# Side-chain replacements in a nanobody designed against a DUF2203 protein

The target was a DUF2203 family protein from a Chloroflexota bacterium, and the sequence used may represent a single domain of it.

Target sequence: MPRLFTLSQARRSLPEIAAVVTVMRKRALRLDELNALASSMRRTTGADGDPVITDDSAMRAEMKKLEGQIAELIEHIQRQGVEVKDIRRGLVDWRAERDGREVYLCWQYGEHTVSWWHELADGFAGRQPIVVSEWA

The site took in two helical stretches of the target, one bearing Ala28, Leu31, Asp32, Asn35 and Ser39, the other Glu67, Ile70, Ala71, Ile74, Glu75 and Gln78. Strand residues Glu83, Val84, Lys85 and Asp86 and loop residues Ile87 and Arg88 completed a surface that mixed nonpolar and charged side chains.

The binder was a 119-residue nanobody with three binding loops, CDR1, CDR2 and CDR3. Its residues are numbered sequentially here, not by an antibody scheme.

Starting binder sequence: EVQLVESGGGLVQPGGSLRLSCAASGFTFKIYGMSWVRQAPGKGLEWVATISFNGDYIDYVDSVKGRFTISRDNAKKSLYLQMNSLRAEDTAVYYCAKDSFLGGVFTSRGQGTLVTVSS

The predicted pose of the binder on its target:
């Protein structure tokens, strides 16, 4: 069963979660750069059909390392009971209870605090602002 | 090296079903969003469906909603497309694609598998 968070618990967890998300996002952006570069290098076969001799072993090693680091950062967040929903946007949810049902408290990289919630089925697009007086 | 190998295409009558598979290797499948795209004869690439790295977010082009189902198995490093109620306009080469983290840009795709819907 997933851990349920109060608003206070989600907000108290945010400094650690945000620090991990910052690193995760930076690693994902770097990996996108390397994937694009790798694609570009494959297109540089010489005009007469001779292969361009390029030692890309360091780049491939960095890509594999970044992939492993991202997987570990996701695992770290999820061991705290927090769900990673979008790596690029740095989007995470805390499962919470509202009016006798489960919902998500929602935070995206760059937001000051946990200020949004949505129904389990609605996702980010269905986010509604948290009114603290209405929240436990 | 990134490798994506699509399979499961074939000739099918209108109203029929096919299940496409994509076997992935050479990258850490479970951290990437994945998509199906298709190319009809003489046309450009059309996005068909996307599934997030953990399967929690799924989206489809309007013309296939209710008929197609995207799924993934991270343990098997596999992506799937169940296609039901096939129509002639679904005729295309279908490609499996590894999404970028920046969104909207596909970094790799396979060789494709041909789906022909014809009487």
């Amino acid at each position: 069963m997933p851990r349920l968070f109060t608003l206070s618990q989600a907000r108290r967890s945010l400094p650690e979660i945000a620090a991990v998300v910052t690193v995760m996002r930076k690693r994902a952006l770097r990996l996108d750069e390397l994937n694009a570069l790798a694609s570009s290098m494959r297109r540089t076969t010489g005009a007469d059909g001779d292969p361009v001799i390029t030692d890309d072993s360091a780049m491939r090693a960095e890509m594999k390392k970044l992939e492993g680091q991202i997987a570990e950062l996701i695992e770290h967040i999820q061991r705290q009971g927090v769900e990673v929903k979008d790596i690029r946007r740095g989007l995470v949810d805390w499962r919470a209870e509202r009016d006798g049902r489960e919902v998500y408290l929602c935070w995206q990289y760059g937001e000051h605090t946990v200020s949004w919630w949505h129904e389990l089925a609605d996702g980010f697009a269905g986010r509604q602002p948290i009114v603290v007086s209405e929240w436990a | 090296e990134v490798q994506l190998v699509e399979s499961g295409g074939g000739l099918v009558q209108p109203g029929g079903s096919l299940r496409l598979s994509c076997a992935a290797s050479g990258f850490t499948f479970k951290i990437y969003g994945m998509s199906w795209v298709r190319q009809a004869p003489g046309k450009g690439l059309e996005w068909v469906a996307t599934i997030s790295f953990n399967g929690d977010y799924i989206d489809y082009v309007d013309s296939v909603k209710g008929r197609f189902t995207i799924s993934r198995d991270n343990a098997k490093k596999s992506l799937y497309l169940q296609m039901n109620s096939l129509r002639a306009e679904d005729t295309a080469v279908y490609y499996c694609a590894k999404d970028s983290f920046l969104g909207g840009v596909f970094t790799s795709r396979g060789q494709g598998t041909l789906v022909t819907v014809s009487s």

Each design was built from the running best and compared with it. All structures and changes in binding came from computation, not from measurement.

Design 1. F27L/F101I, compared with the starting binder, was predicted to reduce affinity for the target. In CDR3, Phe101 had rested against target Ala28, Leu31, Asp32 and Ile87, with its backbone hydrogen-bonded to Asp32 and Arg88. Isoleucine still met the two charged residues but missed the nonpolar ones, suggesting that a short, branched side chain could not cover the patch as the ring had. Binder Tyr32 and Leu102 also lost contacts. CDR1 position 27 only grazed target Glu67 before and after, though its replacement may have contributed. The starting binder remained the running best.

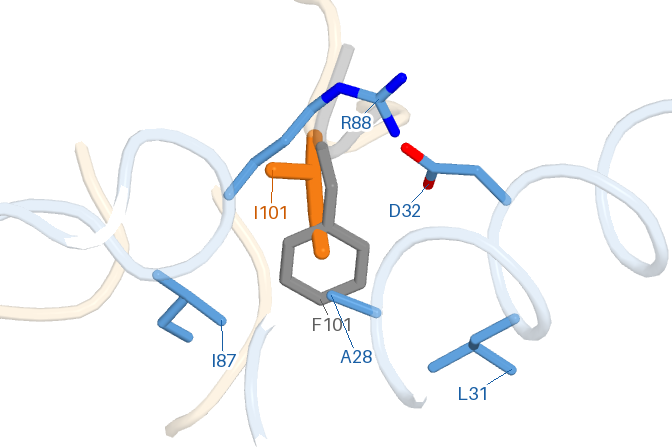
F101I near target Ala28, Leu31, Asp32, Ile87 and Arg88, with the old side chain in gray, the new one in orange and target residues in blue. The close-ups each come from a single predicted structure, whose polar contacts are dashed; the text counts only contacts that most of the models share.

Design 2. For this binder, F27D/F53T was predicted to hinder binding severely. Phe53 in CDR2 had lain against target Val84 and Ile87, nonpolar partners well suited to an aromatic ring. The variant could not be placed reliably on the target, so its contacts were unknown. Threonine may have been too small and polar for that surface, or a charge at binder position 27 may have unsettled CDR1. Neither replacement was kept.

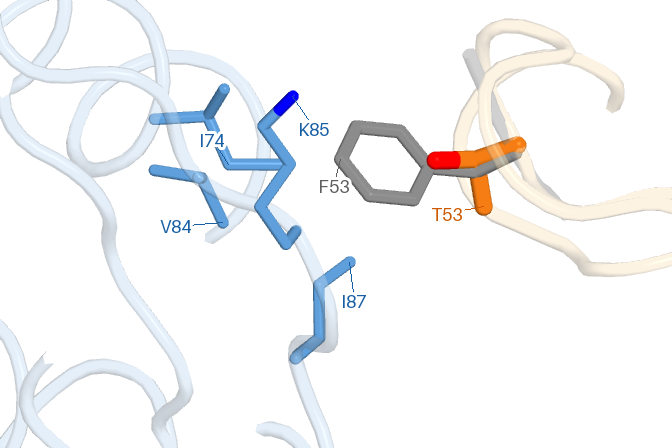
F53T, overlaid on the earlier design's pose, with target Ile74, Val84, Lys85 and Ile87.

Design 3. T28R/F101W yielded a binder expected to grip the target far less firmly than the running best. Thr28 in CDR1 had hydrogen-bonded to target Glu67 through both backbone and side chain. Arginine can pair with glutamate, but its length may have spoiled this close arrangement. Likewise, tryptophan may have been too bulky for the space that binder Phe101 occupied. No trustworthy model of the complex emerged to test either idea, and the pair was dropped.

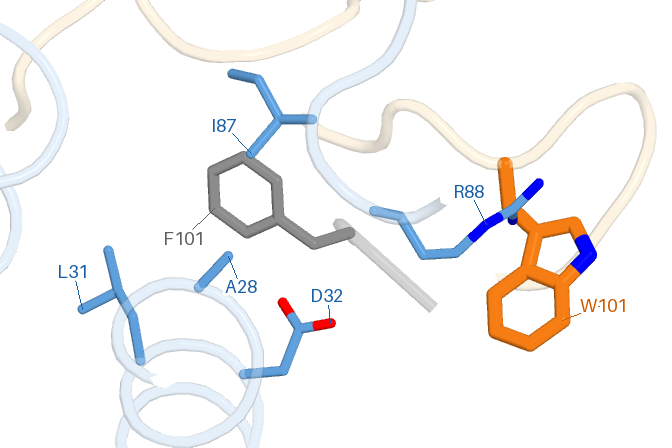
F101W, superimposed on the earlier design's pose, among target Ala28, Leu31, Asp32, Ile87 and Arg88.

Design 4. In predicted binding, the N54F/G103P variant was improved. In CDR2, Asn54 had hydrogen-bonded to the backbone of target Val84, whereas Phe54 leaned on target Lys85, whose long hydrocarbon stem can support a ring. In CDR3, Gly103 had only brushed target Arg88, and Pro103 made no lasting contact. Its neighbours shifted, however: Phe101 gained packing against target Ile70, and both Phe101 and Leu102 against target Arg88. Proline may have stiffened the loop in a useful shape, although the effects of the two replacements could not be separated. Some contacts disappeared, including the bond from binder Tyr32 to target Asn35. This design became the running best.

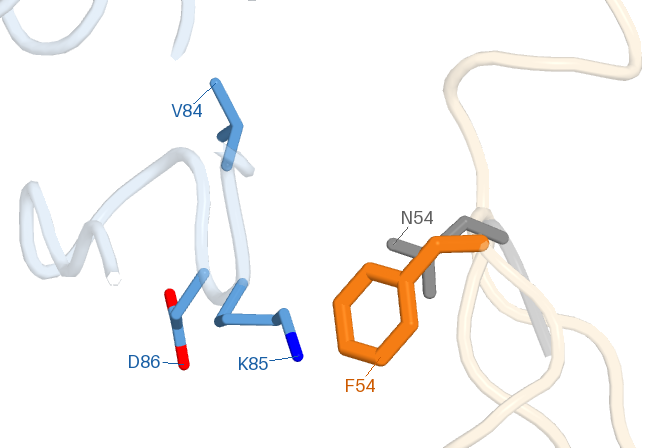
N54F beside target Val84, Lys85 and Asp86.

Design 5. Introducing I31F/F54L into the binder sharply decreased its computed affinity. Ile31 in CDR1 had nestled against target Glu67, Ile70, Ala71 and Ile74, along one face of a helix, where a rigid ring may not have fitted. Leucine also replaced the binder ring that had met target Lys85. With no dependable placement for the variant, either change could have been responsible, and neither was carried forward.

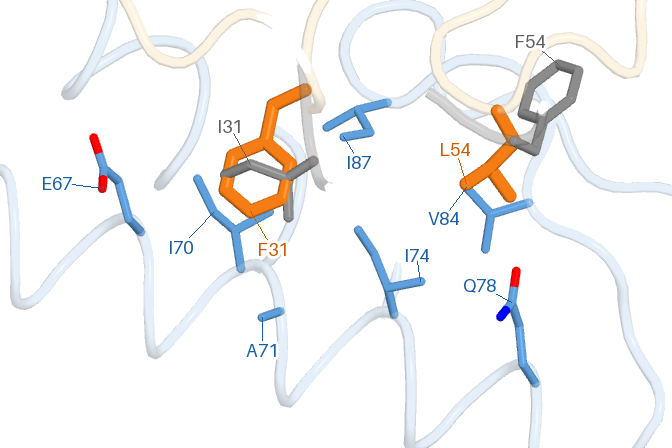
I31F/F54L with target Glu67, Ile70, Ala71, Ile74, Gln78, Val84 and Ile87.

Design 6. Y32N/L102F: a much worse binder, by prediction. Tyr32 in CDR1 had both touched and hydrogen-bonded to target Glu67, while Leu102 in CDR3 had rested on target Arg88 and made a backbone bond to Asp32. Asparagine probably lacked tyrosine's reach, and phenylalanine may have crowded CDR3, but how the variant sat on the target was uncertain. The running best stood.

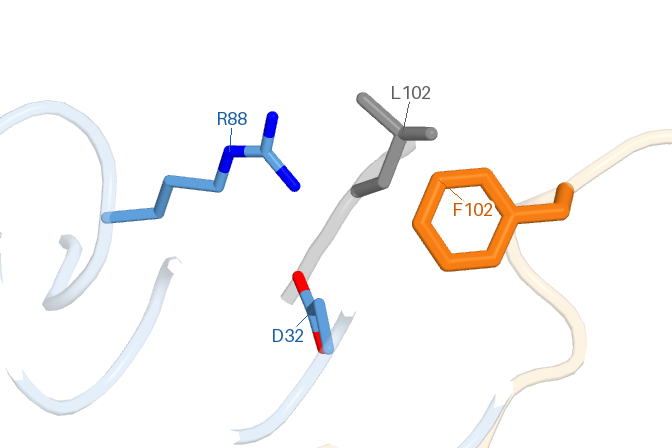
L102F, laid over the earlier design's pose, near target Asp32 and Arg88.

Design 7. F53I/L102H, compared with the running best, was predicted to reduce affinity greatly. Binder Ile53 kept contact with target Ile87 but lost Val84. Binder His102 retained the backbone bond to target Asp32 and added a side-chain bond and packing there, while giving up target Arg88. Binder Asp56 also settled against target Lys85. The new contacts apparently did not make up for those lost at the two positions, and the pair was discarded.

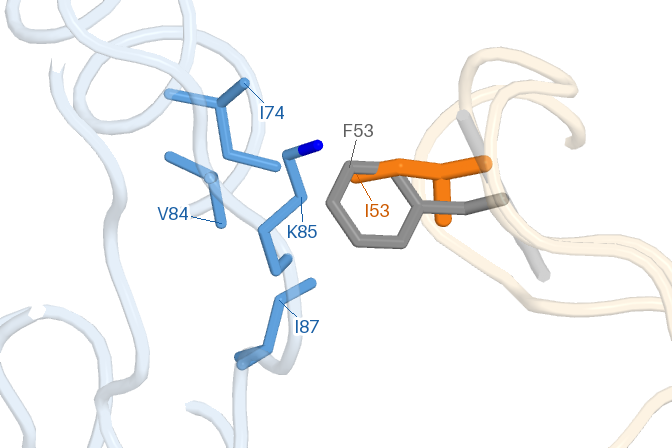
F53I beside target Ile74, Val84, Lys85 and Ile87.

Design 8. For this binder, F54M/I58T was predicted to help binding. Binder position 54 changed partners, from target Lys85 to Gln78. Methionine is nonpolar but flexible, which may have let it lie comfortably along the glutamine side chain. Position 58, also in CDR2, had no persistent target contact as isoleucine or threonine, so any contribution was probably indirect. The contacts alone did not clearly explain the gain. Both replacements entered the running best.

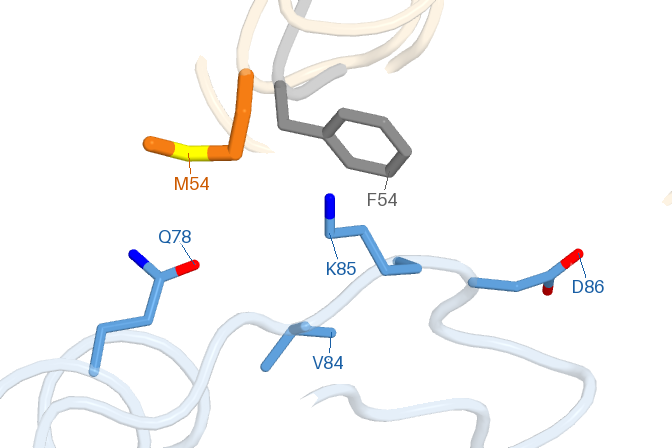
F54M with target Gln78, Val84, Lys85 and Asp86.

Design 9. M54N/F101L yielded a binder modelled to hold the target far less firmly than the running best. Binder Asn54 recovered its hydrogen bond to the backbone of target Val84, in place of methionine's contact with Gln78. Binder Leu101 still met target Ala28, Leu31 and Asp32 but no longer reached Ile70, Ile87 or Arg88. Binder Ile31 and Phe53 also lost touch with target Ile74. Nonpolar character alone thus seemed insufficient at position 101, although the return to asparagine may have shared the cost. Neither change was retained.

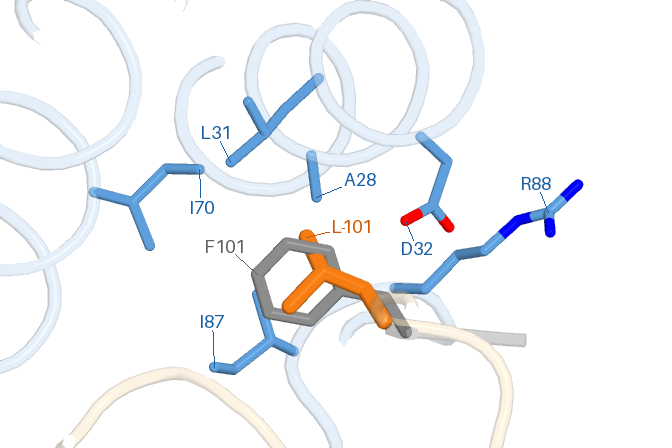
F101L among target Ala28, Leu31, Asp32, Ile70, Ile87 and Arg88.

Design 10. In computed binding, the I31E/F101D variant was badly impaired. Both replacements put negative charge where the binder had covered nonpolar surface, including target Ile70. Burying a carboxylate means stripping away its water, which is costly, and target Glu67 and Asp32 could have added repulsion. This remained an inference, since no reliable bound arrangement was found. The running best was unchanged.

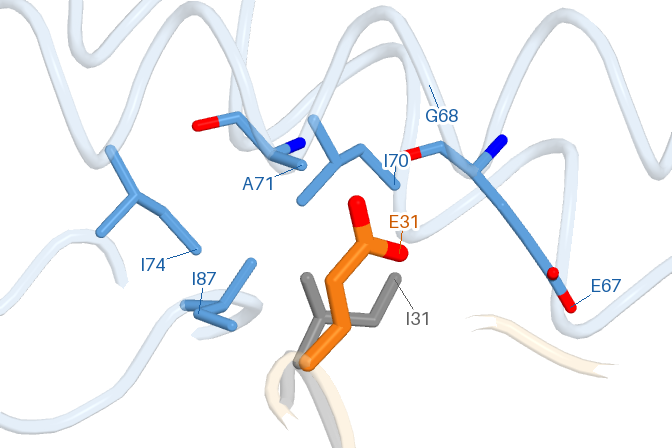
I31E, overlaid on the earlier design's pose, near target Glu67, Ile70, Ala71 and Ile74.

Design 11. Introducing I31M/Y32N into the binder greatly decreased its predicted affinity. Methionine kept binder position 31 nonpolar but lacked the compact, branched shape that had fitted beside target Ile70, Ala71 and Ile74. Asparagine again removed the ring and hydroxyl that had engaged target Glu67. The new contacts could not be established. Y32N was shared with design 6, which cast suspicion on it without isolating its effect. Both replacements were set aside.

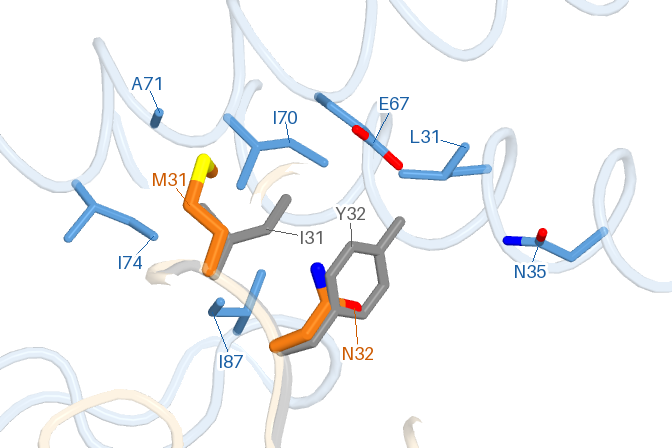
I31M/Y32N, superimposed on the earlier design's pose, with target Asn35, Glu67, Ile70, Ala71 and Ile74.

Design 12. F27R/I31L: a far weaker binder in the prediction. Leucine has the same atoms as isoleucine but branches farther from the backbone, so it may have matched the target helix less well. Binder Phe27 had scarcely met target Glu67, but this residue often supports CDR1 from within, and arginine could have distorted the loop. The modelled complex was too uncertain to distinguish these explanations, and the pair was not kept.

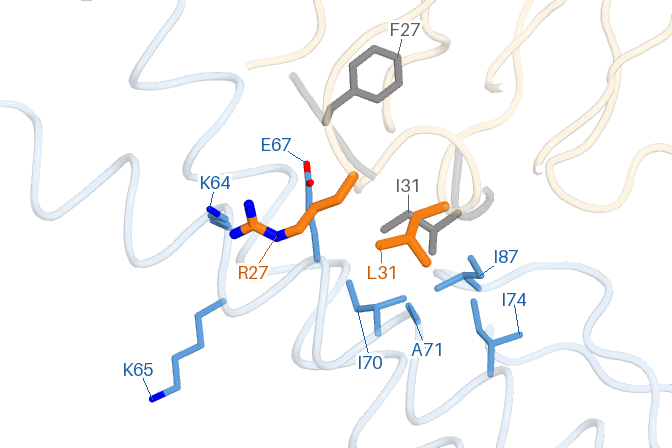
F27R/I31L, laid over the earlier design's pose, with target Lys64, Lys65, Glu67, Ile70, Ala71 and Ile74.

Design 13. F101E/T107Y, compared with the running best, was predicted to lower affinity. Binder Glu101 lost the ring's nonpolar partners and brought a negative charge close to target Asp32. Binder Leu102 lost its hold on target Asp32 and Arg88, and binder Ile31 parted from target Ile74. Farther along CDR3, Tyr107 preserved threonine's contact with target Asn35, adding a hydrogen bond to Asp32 and backbone bonds involving Ser39 and Arg42. These additions may have softened the loss, but neither replacement went forward.

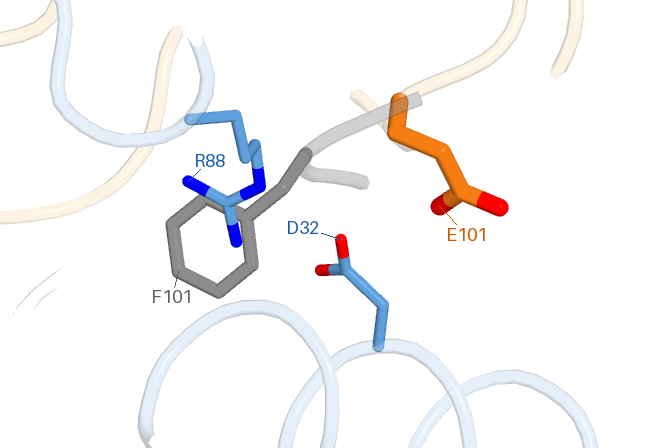
F101E, with the old binder overlaid on the new pose, beside target Asp32 and Arg88.

Design 14. For this binder, Y32R/K98Q was expected to hinder binding. Binder Arg32 formed a salt bridge with target Asp32, abandoning tyrosine's packing and hydrogen bond at target Glu67. In CDR3, Lys98 had made only glancing contact with target Asn35, and Gln98 had no steady partner. Surface salt bridges compete with water, so the new one may have been worth less than the tyrosine's fit, though losing the lysine could also have mattered. The running best stayed in place.

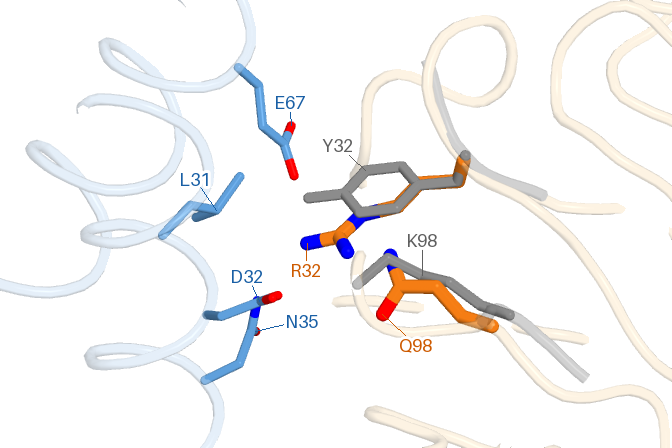
Y32R/K98Q with target Leu31, Asp32, Asn35 and Glu67.

Design 15. D99N/L102S yielded a binder predicted to grip the target more firmly than the running best. Binder Ser102 kept the backbone bond to target Asp32 and exchanged leucine's packing for hydrogen bonds to both Asp32 and Arg88. A small hydroxyl that can donate and accept plausibly suited this charged pair, whereas histidine in design 7 had engaged only the aspartate. CDR3 position 99 made no sustained target contact in either form, but removing its charge near an acidic surface may also have helped. Both replacements were kept.

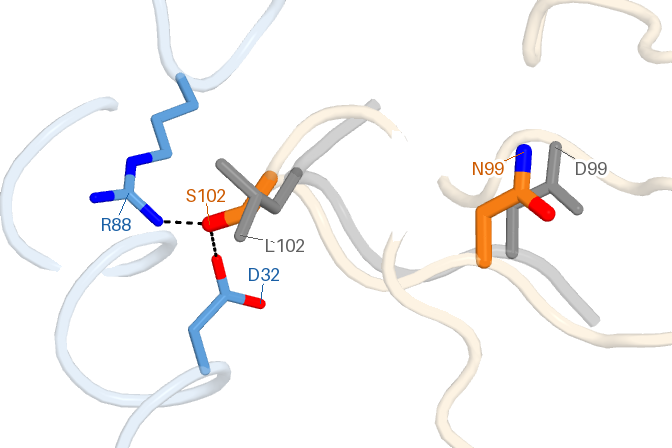
D99N/L102S with target Asp32 and Arg88.

Design 15 was the best overall, with far better predicted binding than the starting nanobody, from which it differed by N54M/I58T/D99N/L102S/G103P. Its interface was modelled with confidence.

Final binder sequence: EVQLVESGGGLVQPGGSLRLSCAASGFTFKIYGMSWVRQAPGKGLEWVATISFMGDYTDYVDSVKGRFTISRDNAKKSLYLQMNSLRAEDTAVYYCAKNSFSPGVFTSRGQGTLVTVSS

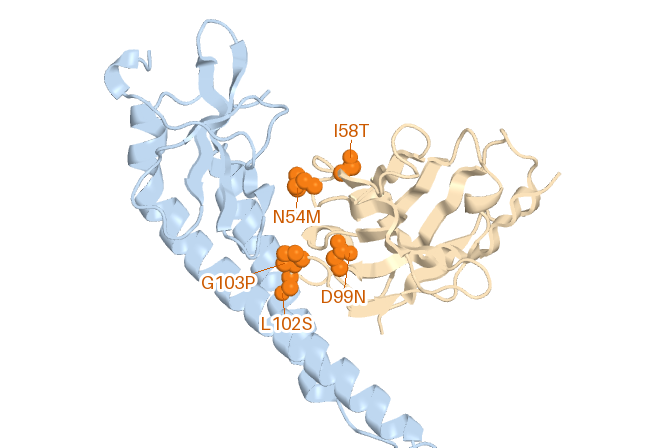
The whole final complex, with the target in pale blue, the binder in pale orange and side chains that differ from the start as orange spheres.

Because replacements came in pairs, preferences at single positions remained inferences. The predictions favored a closely fitted nonpolar core: binder Phe101 spanning target Ala28, Leu31, Ile70 and Ile87, binder Phe53 covering target Ile74, Val84 and Ile87, and binder Ile31 against the helix bearing target Ala71. Polar contacts surrounded that core. Binder Thr28 and Tyr32 held target Glu67, and the small hydroxyl of binder Ser102 linked target Asp32 and Arg88. In the final model, binder Lys30 and Asp56 also formed salt bridges with target Glu75 and Lys85, respectively, and binder Thr107 touched target Asn35.

At the binder's periphery, the predictions favored designs carrying Met54, Thr58, Asn99 and Pro103, although none was among the final model's main contacts. They argued against designs that put charge into the nonpolar core, resized or reshaped its side chains, or replaced binder Phe27, Thr28 or Tyr32. For this target, the favored approach was to preserve the aromatic and branched core and add hydrogen bonds at its charged rim without sacrificing that packing.